The chemical problem on this nucleoplasmin-like domain-containing protein from Entamoeba is a surface built mostly of β-strands, where hydrophobic side chains, charged groups and exposed backbone lie close together. An antibody has to cover the greasy parts while compensating any polar group it takes away from water. Every structure and binding outcome here was computed by a model, and none was measured in an experiment.

Target sequence: MTAIQMYNKVIPCGNSVEFKDIEDGVSLFIKNIALFPTKEGDGYAQLYIYENEQKIMLYRLDEQTIPNQVCTMTLIEKGKSKELFIEGKGQVQLTGYLV

Starting antibody Fv: VH: QVQLVQSGAEVKKPGASVKVSCKGSGYTFTGYTIHWVRQAPGQRLEWIGEIHPRAGIIMYNQKFKGRVTLTVDISASTAYMELSSLRSEDTAVYYCAREDYDESSGSRRYVWGQGTLVTVSS VL: DVVMTQSPLSLPVTPGEPASISCRSSQSVQDSNGNNNLNWYLQKPGQSPQLLIYGASNRASGVPDRFSGSGSGTDFTLKISRVEAEDVGVYYCMQTLRIPLTFGQGTKVEIK

Backbone model:
Amino acid sequence: MTAIQMYNKVIPCGNSVEFKDIEDGVSLFIKNIALFPTKEGDGYAQLYIYENEQKIMLYRLDEQTIPNQVCTMTLIEKGKSKELFIEGKGQVQLTGYLV
Amino acid sequence: QVQLVQSGAEVKKPGASVKVSCKGSGYTFTGYTIHWVRQAPGQRLEWIGEIHPRAGIIMYNQKFKGRVTLTVDISASTAYMELSSLRSEDTAVYYCAREDYDESSGSRRYVWGQGTLVTVSS
Amino acid sequence: DVVMTQSPLSLPVTPGEPASISCRSSQSVQDSNGNNNLNWYLQKPGQSPQLLIYGASNRASGVPDRFSGSGSGTDFTLKISRVEAEDVGVYYCMQTLRIPLTFGQGTKVEIK
């Protein structure tokens, strides 16, 4: 059994994270998403995936109104490759655990 | 004694693809993210992307997205970087690097492979 | 992208003399815990980069104490108290907080 490992990355908007099905039993749980302050104070972020070619909006952040969002649970499941898109203006910190 | 041993030098024509390997030893391969970085002659070091072997988490520098593919073979403790549609400006030494998190400083440091020269010439 | 700017880009030195290299980032590389995500590497001729300093100020194992790093946020300095002939090469700062990971232009240290 693999020990729990922290996951923490700062990702500028306009990037994506790919998740490939490499090994059984390893899941990523995103627990928090934080939007870093921008110089202009107008940062925002939209996090989404595609399922069956349909865009599925998961989270929205706005520097002035919702700069952080505590996530209940986000699983990256075995099956097919997924891509988490991060769109907007600014930089987003993803934190969570690999299990 | 952590080691990353890369495949040998390559000479390619424009439009071809190259696949560079990076075999890790002396540590648990699946526990650490592998980064890829290149250095063209007289240029800055340039980050290409990263892959976590166990979780399958992959990130690319947008400059290379669409032309680069990062993969691993866990049974061989080997990471691969494939770059397609090669151009002369892709001539560079390509490095793999293992990310290591230092808890006491809260920062990341890297152990580098020996480098792989890829020459793209017409 | 975080732009890393080194100064000077060329540093001819006399052995035994001190040397100082500056690195400035276009955005703070200090994380939310106050840690500075800034490394210094030396690339000797014909070799891969070798870690000198991590976390802005921590010497890597086996690195002589004549090397020291300092700074925070956006402004960082690498100092060599007494340059030796084996210290020639290109020095790079690297920020490790934000993707894409980015490097300075390099500072070529050479014996004059």

H: and L: mark the heavy and light chains, and residues without a prefix belong to the target. Numbering runs sequentially along each chain.

In the starting model, CDR-H2 made backbone hydrogen bonds with E18 and K20, and CDR-L3 did the same with V10. H:E50 and H:E99 formed salt bridges with K9. Each variant was a single swap made in the current lead and compared with it, beginning with this starting design.

## Variant 1: H:G56→Q

H:G56→Q, in CDR-H2, left predicted affinity about level, and the lead stayed as it was. Glutamine kept the glycine's hydrogen bond to the K20 backbone and added contact with that lysine. There was evidently room for a side chain, though the extra contact brought no clear benefit.

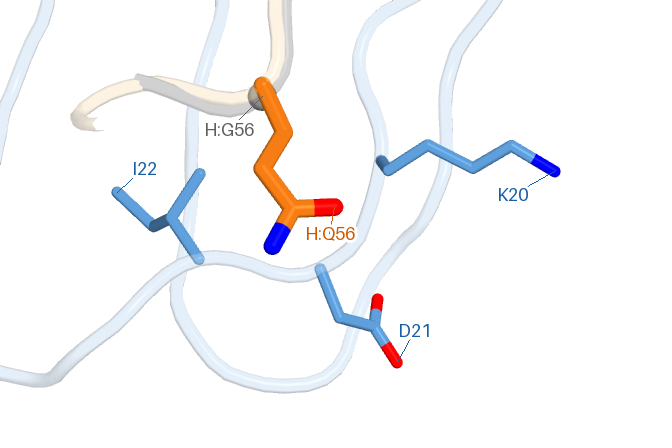
H:G56→Q beside K20, D21 and I22, with the old residue in gray, the new side chain in orange and target residues in blue. The close-ups each come from a single predicted structure, whose polar contacts are dashed; the text goes by what most predictions agree on, which may be fewer bonds.

## Variant 2: H:M59→Y

Predicted affinity fell sharply with H:M59→Y in CDR-H2. Methionine had nestled against K9, I11 and V17, whereas the tyrosine variant could not be placed reliably on the target. A flexible, unbranched chain can follow the contours between strands, and a rigid phenol ring probably could not.

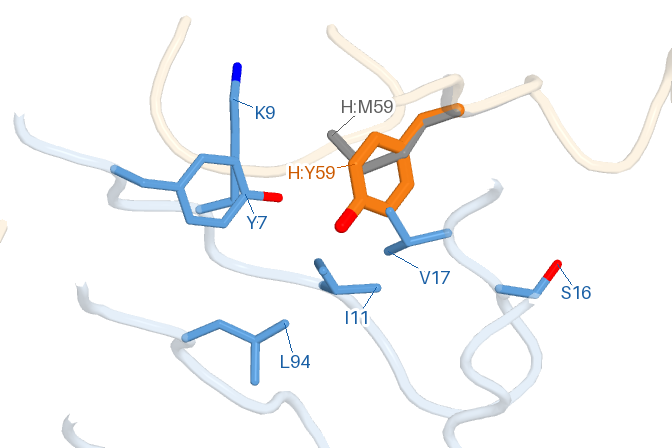
H:M59→Y laid onto the earlier design's pose, near Y7, K9, I11 and V17.

## Variant 3: L:R98→F

The CDR-L3 swap L:R98→F roughly matched the current lead in silico and was not kept. Arginine had touched V10, F36 and Q91 and hydrogen-bonded to Q91. Phenylalanine met the same residues without the hydrogen bond, so either that bond was worth little or the ring's nonpolar contact made up for it.

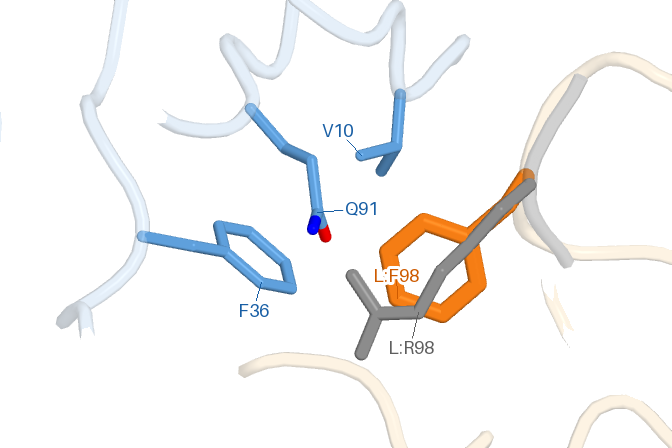
L:R98→F with V10, F36 and Q91.

## Variant 4: H:G56→D

H:G56→D underperformed badly in silico. Glycine had paired with the K20 backbone, but with aspartate the model found no dependable binding arrangement. Since glutamine was tolerated, merely having a side chain was unlikely to be the trouble. A charge held close to paired backbones may be costly to desolvate, even with a lysine nearby.

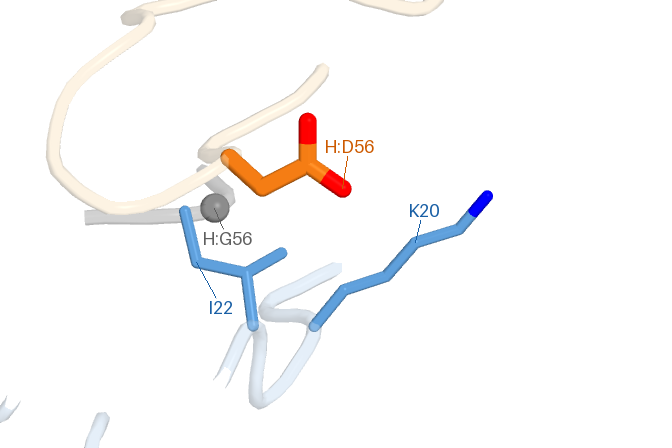
H:G56→D next to K20 and I22.

## Variant 5: H:R54→Y

H:R54→Y, also in CDR-H2, brought a steep fall in predicted affinity. Arginine had lain against T2 and V26, with a hydrogen bond to T2. The variant's placement was too uncertain to read contacts from, so it is only a guess that the broad ring crowded this part of the loop.

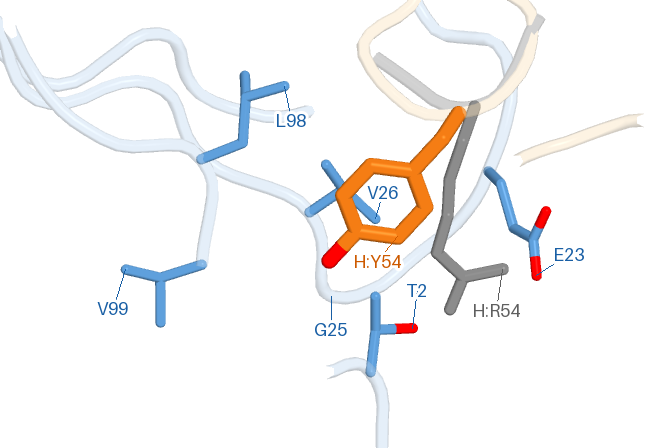
H:R54→Y superimposed on the earlier design's pose, near T2, G25, V26 and L98.

## Variant 6: H:E50→Q

With H:E50→Q at the start of CDR-H2, the design underperformed by a wide margin in silico. Glutamate had formed a salt bridge with K9, and the glutamine variant gave no trustworthy complex. These side chains are nearly identical in shape, which points to the negative charge as the property that mattered.

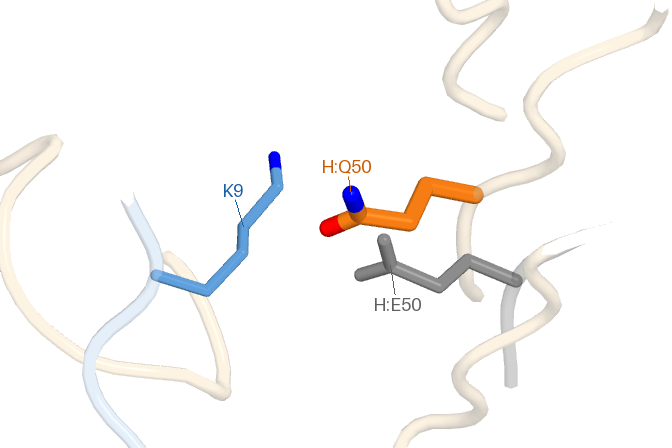
H:E50→Q and the target's K9.

## Variant 7: H:R54→G

Predicted affinity rose with H:R54→G, and this variant became the current lead. Arginine's contacts with T2 and V26 gave way to a hydrogen bond between the glycine and V26 backbones. Elsewhere, H:Q62 lost contact with N15.

Glycine takes little room and allows backbone angles that other residues resist, so it plausibly let the loop settle against the target's main chain. That reading also fits the poor result with bulky tyrosine. A side chain can make contacts of its own and still obstruct a more favorable arrangement.

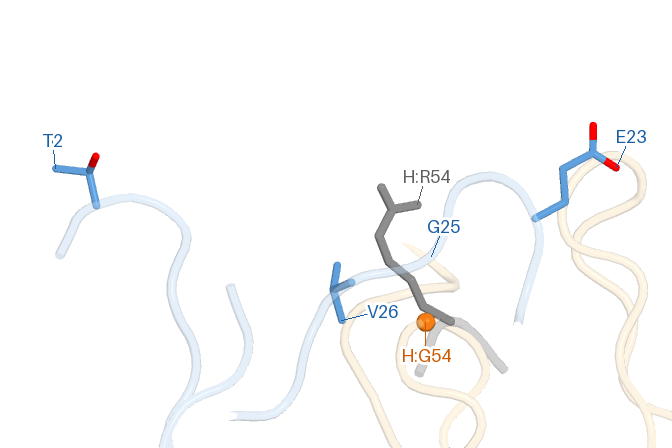
H:R54→G with T2, E23, G25 and V26.

## Variant 8: H:H52→I

H:H52→I, in CDR-H2, underperformed the new lead in silico. Histidine had rested against L98, and isoleucine reached both L98 and Y7. H:Y60 also gained contact with E18, but H:I57 lost Y7 and H:M59 lost K9. The branched side chain may have won its new contact at the expense of well-seated neighbors.

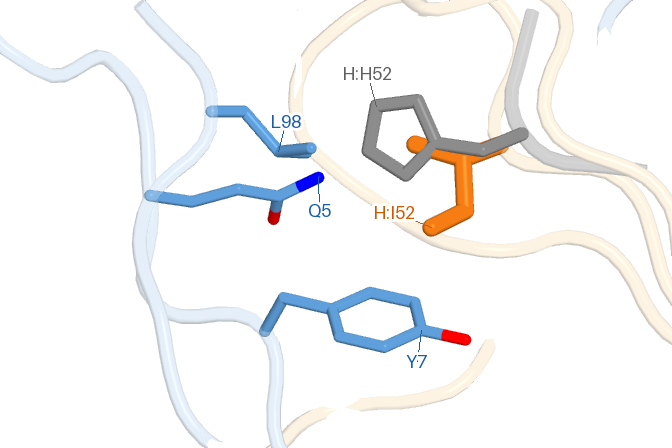
H:H52→I near Q5, Y7 and L98.

## Variant 9: H:H52→T

Predicted affinity also fell with H:H52→T. Threonine preserved the L98 contact, and framework residue H:V72 picked up I22, so the contacts do not explain the loss. Like isoleucine, threonine branches close to the backbone and may be a poor stand-in for a flat ring.

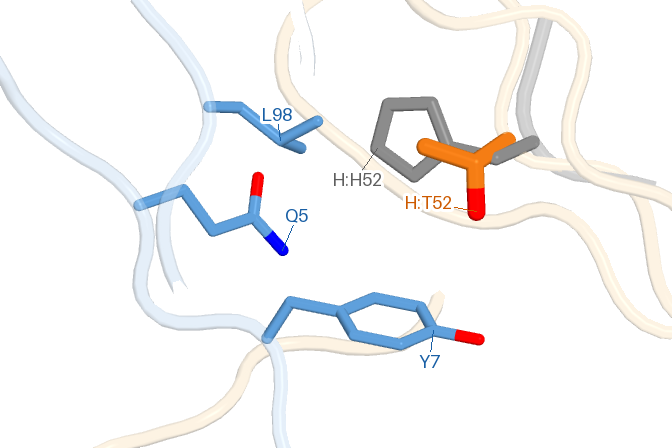
H:H52→T near Q5, Y7 and L98.

## Variant 10: L:R98→I

L:R98→I outperformed the current lead in silico and was carried forward alongside H:R54→G. Where arginine had stretched across V10, F36 and Q91, isoleucine sat against V10 and P12 and gave up the Q91 hydrogen bond.

Valine and proline offer a nonpolar surface well suited to a compact aliphatic partner. Phenylalanine had also removed the charge but gained nothing, so the benefit probably depended on shape as well as hydrophobicity.

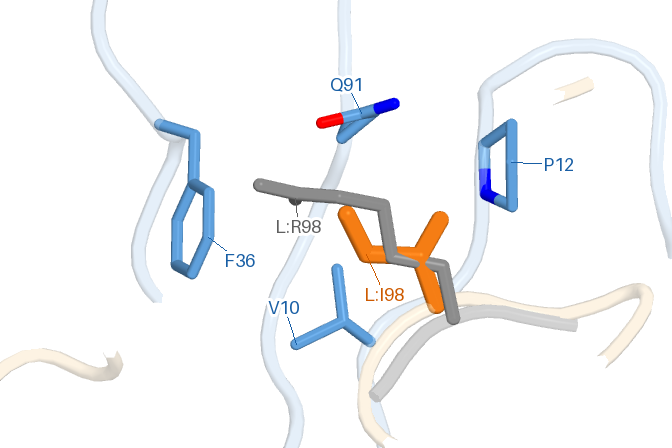
L:R98→I with V10, P12, F36 and Q91.

## Variant 11: L:I98→N

Swapping that residue again, L:I98→N, lowered predicted affinity. Asparagine hydrogen-bonded to Q91 but lost isoleucine's contacts with V10 and P12. New interactions of H:I58 with E18 and H:R108 with N8 did not make up the difference. With side chains of similar size, covering the nonpolar patch appeared to be worth more than a hydrogen bond that water could also supply.

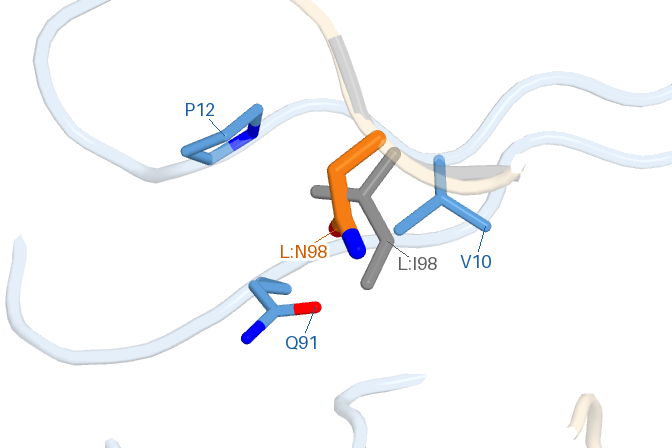
L:I98→N beside V10, P12 and Q91.

## Variant 12: H:E103→T

H:E103→T, in CDR-H3, made little difference to predicted affinity and was not retained. Both glutamate and threonine leaned on M6. The glutamate had no salt bridge to the target, which may be why its charge was dispensable when that of H:E50 was not.

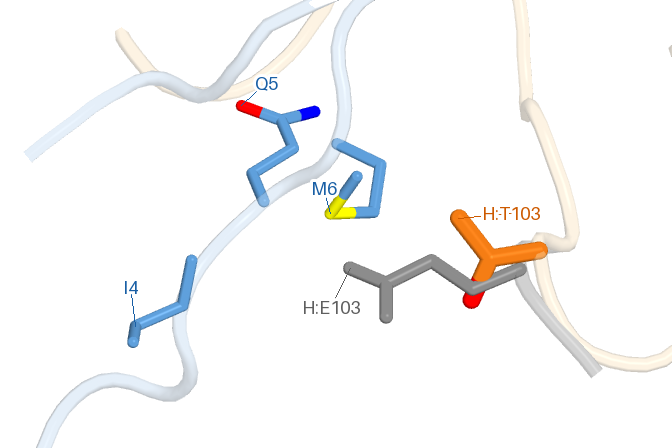
H:E103→T alongside I4, Q5 and M6.

## Variant 13: H:E99→R

Predicted affinity dropped heavily with the CDR-H3 charge reversal H:E99→R. The salt bridge to K9 disappeared, and arginine found no lasting partner on the target. H:R108 also lost its hydrogen bond to the N8 backbone and no longer lay near K9.

Contacts appeared between H:I58 and E18, L:D31 and N8, and L:I99 and K9, without rescuing the design. The glutamate had probably balanced a region already made positive by K9 and H:R108, where another cation would be hard to accommodate.

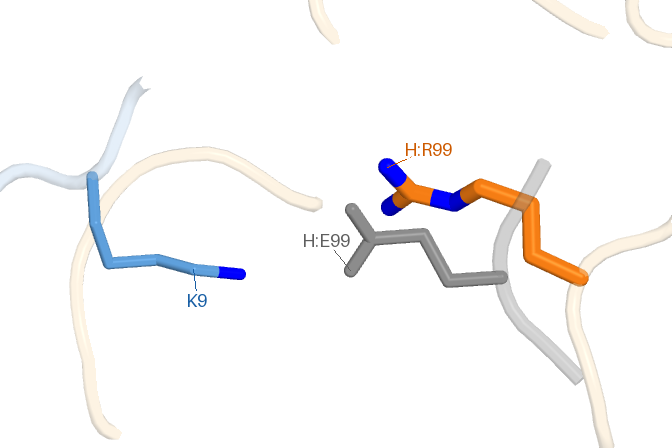
H:E99→R and the target's K9.

## Variant 14: H:H52→N

Back in CDR-H2, H:H52→N strongly underperformed in silico. Asparagine formed a hydrogen bond with Q5 but did not keep histidine's contact with L98, and the H:G31 backbone lost its own bond to Q5. In effect, the swap seems to have traded one polar interaction for another while giving up cover for the leucine.

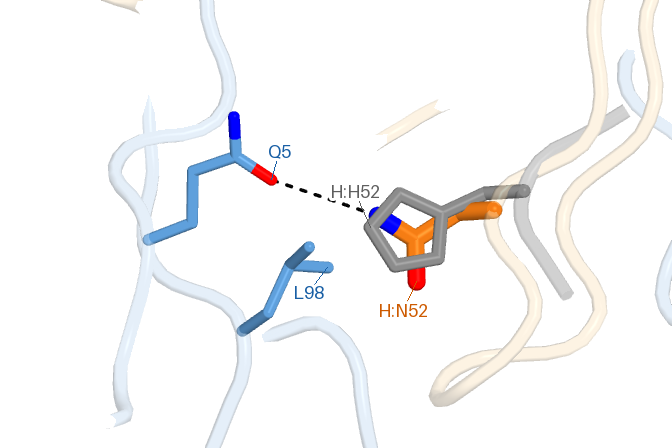
H:H52→N with Q5 and L98.

## Variant 15: H:M59→E

A large fall in predicted affinity followed H:M59→E. No well-defined complex emerged to compare with methionine's fit against K9, I11 and V17. An acid might look attractive beside K9, but it would also face isoleucine and valine, which cannot solvate a charge. Together with the tyrosine result, this suggested a need for both flexibility and nonpolar character.

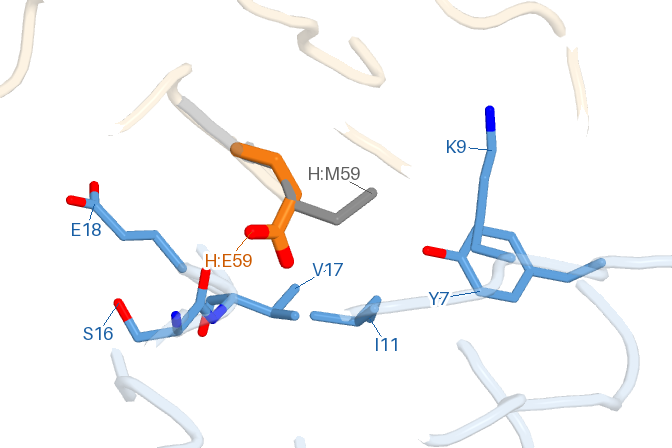
H:M59→E laid onto the earlier design's pose, near K9, I11, V17 and E18.

## Variant 16: H:H52→F

H:H52→F fell far short of the current lead in predicted affinity. Phenylalanine touched L98 just as histidine had, so the contacts leave the size of the loss unexplained. Since aliphatic, small polar and larger aromatic replacements all lost ground, histidine's particular combination of compactness, flatness and polarity probably mattered.

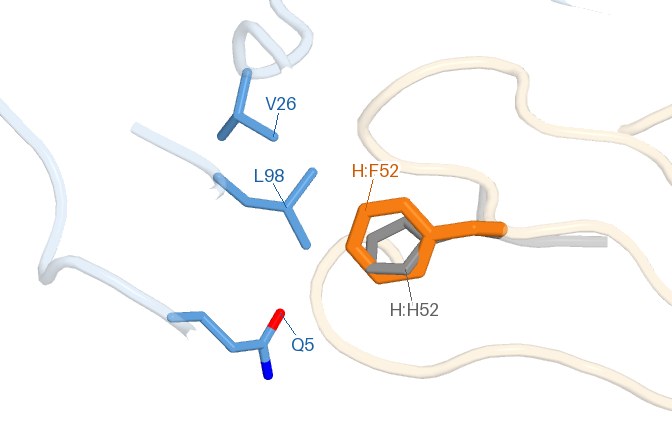
H:H52→F among Q5, V26 and L98.

## Variant 17: L:I98→Y

In CDR-L3, L:I98→Y underperformed severely in silico. Tyrosine kept V10 and reached Q91 but lost P12, while H:I58 gained contact with E18. Arginine, phenylalanine and asparagine had also missed P12, supporting the idea that isoleucine suited that patch best. The severity is harder to explain, though accommodating a bulky ring with a hydroxyl may have added a cost.

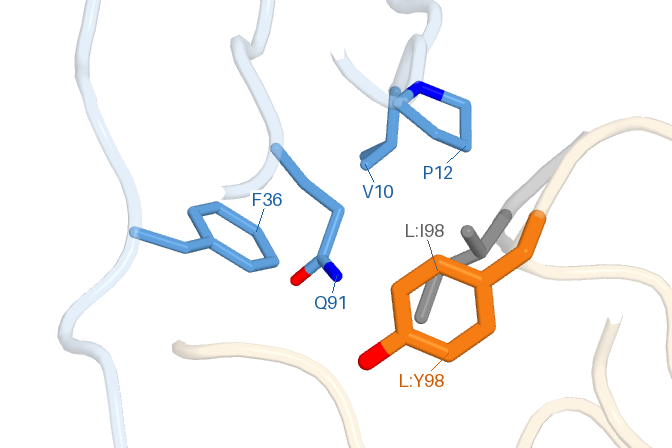
L:I98→Y with V10, P12, F36 and Q91.

## Variant 18: L:L101→P

The CDR-L3 swap L:L101→P raised predicted affinity and was kept. Neither leucine nor proline made sustained contact with the target. The changes appeared elsewhere: L:I99 settled against V10, H:Y101 hydrogen-bonded to N8, and H:Y60 met E18.

The effect was therefore presumably indirect. Proline restricts the backbone and may have held CDR-L3 in a useful shape or adjusted how it sat against the heavy chain.

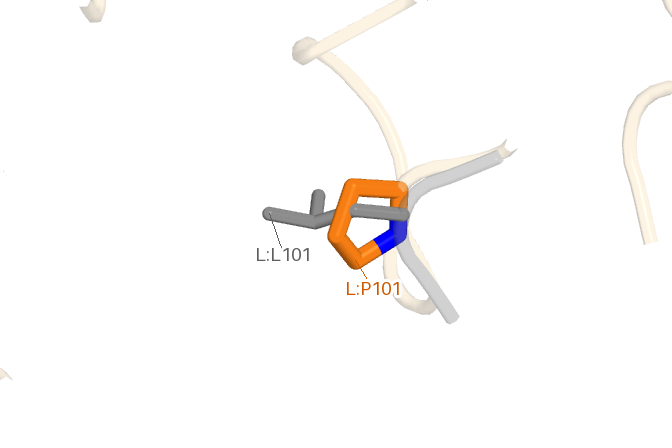
L:L101→P, with no target residue close enough to be drawn.

## The resulting design

The best design overall was H:R54→G + L:R98→I + L:L101→P, which far outperformed the start in silico and had a confidently modelled interface.

Final sequence: VH: QVQLVQSGAEVKKPGASVKVSCKGSGYTFTGYTIHWVRQAPGQRLEWIGEIHPGAGIIMYNQKFKGRVTLTVDISASTAYMELSSLRSEDTAVYYCAREDYDESSGSRRYVWGQGTLVTVSS VL: DVVMTQSPLSLPVTPGEPASISCRSSQSVQDSNGNNNLNWYLQKPGQSPQLLIYGASNRASGVPDRFSGSGSGTDFTLKISRVEAEDVGVYYCMQTLIIPPTFGQGTKVEIK

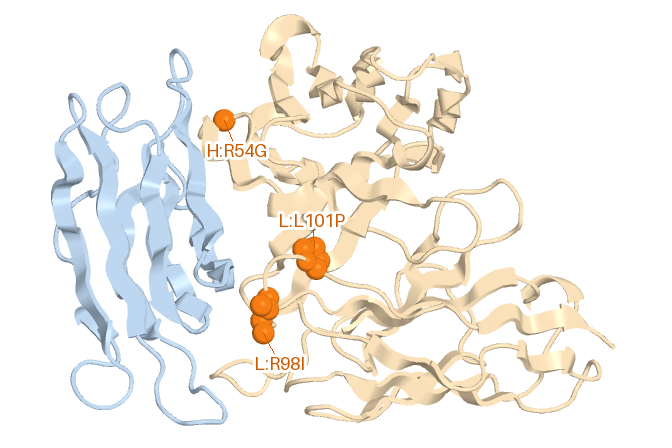
The whole final complex, with the target in pale blue, the binder in pale orange and side chains that differ from the start as orange spheres.

## What this target wants

The predictions favor a binder that pairs with the target's exposed backbone, through CDR-H2 at E18, K20 and V26 and through L:I99 at V10. Glycine was the best residue tried at H:54, while H:56 accepted glycine or glutamine. They also favor acids at both H:50 and H:99 to meet K9.

Around those polar anchors, the preferred side chains were specific in shape: flexible methionine at H:59 against K9, I11 and V17, histidine at H:52 against the target's L98, and compact isoleucine at L:98 over V10 and P12. H:I57 covered Y7, F19 and L28, although no swap tested it. Behind the interface, proline was preferred to leucine at L:101.

The models argue against neutralizing H:E50 or reversing H:E99, placing acids at H:56 or H:59, and putting tyrosine at H:54, H:59 or L:98. They also discourage giving up nonpolar contact for a side-chain hydrogen bond, a trade that lowered predicted affinity at both H:52 and L:98.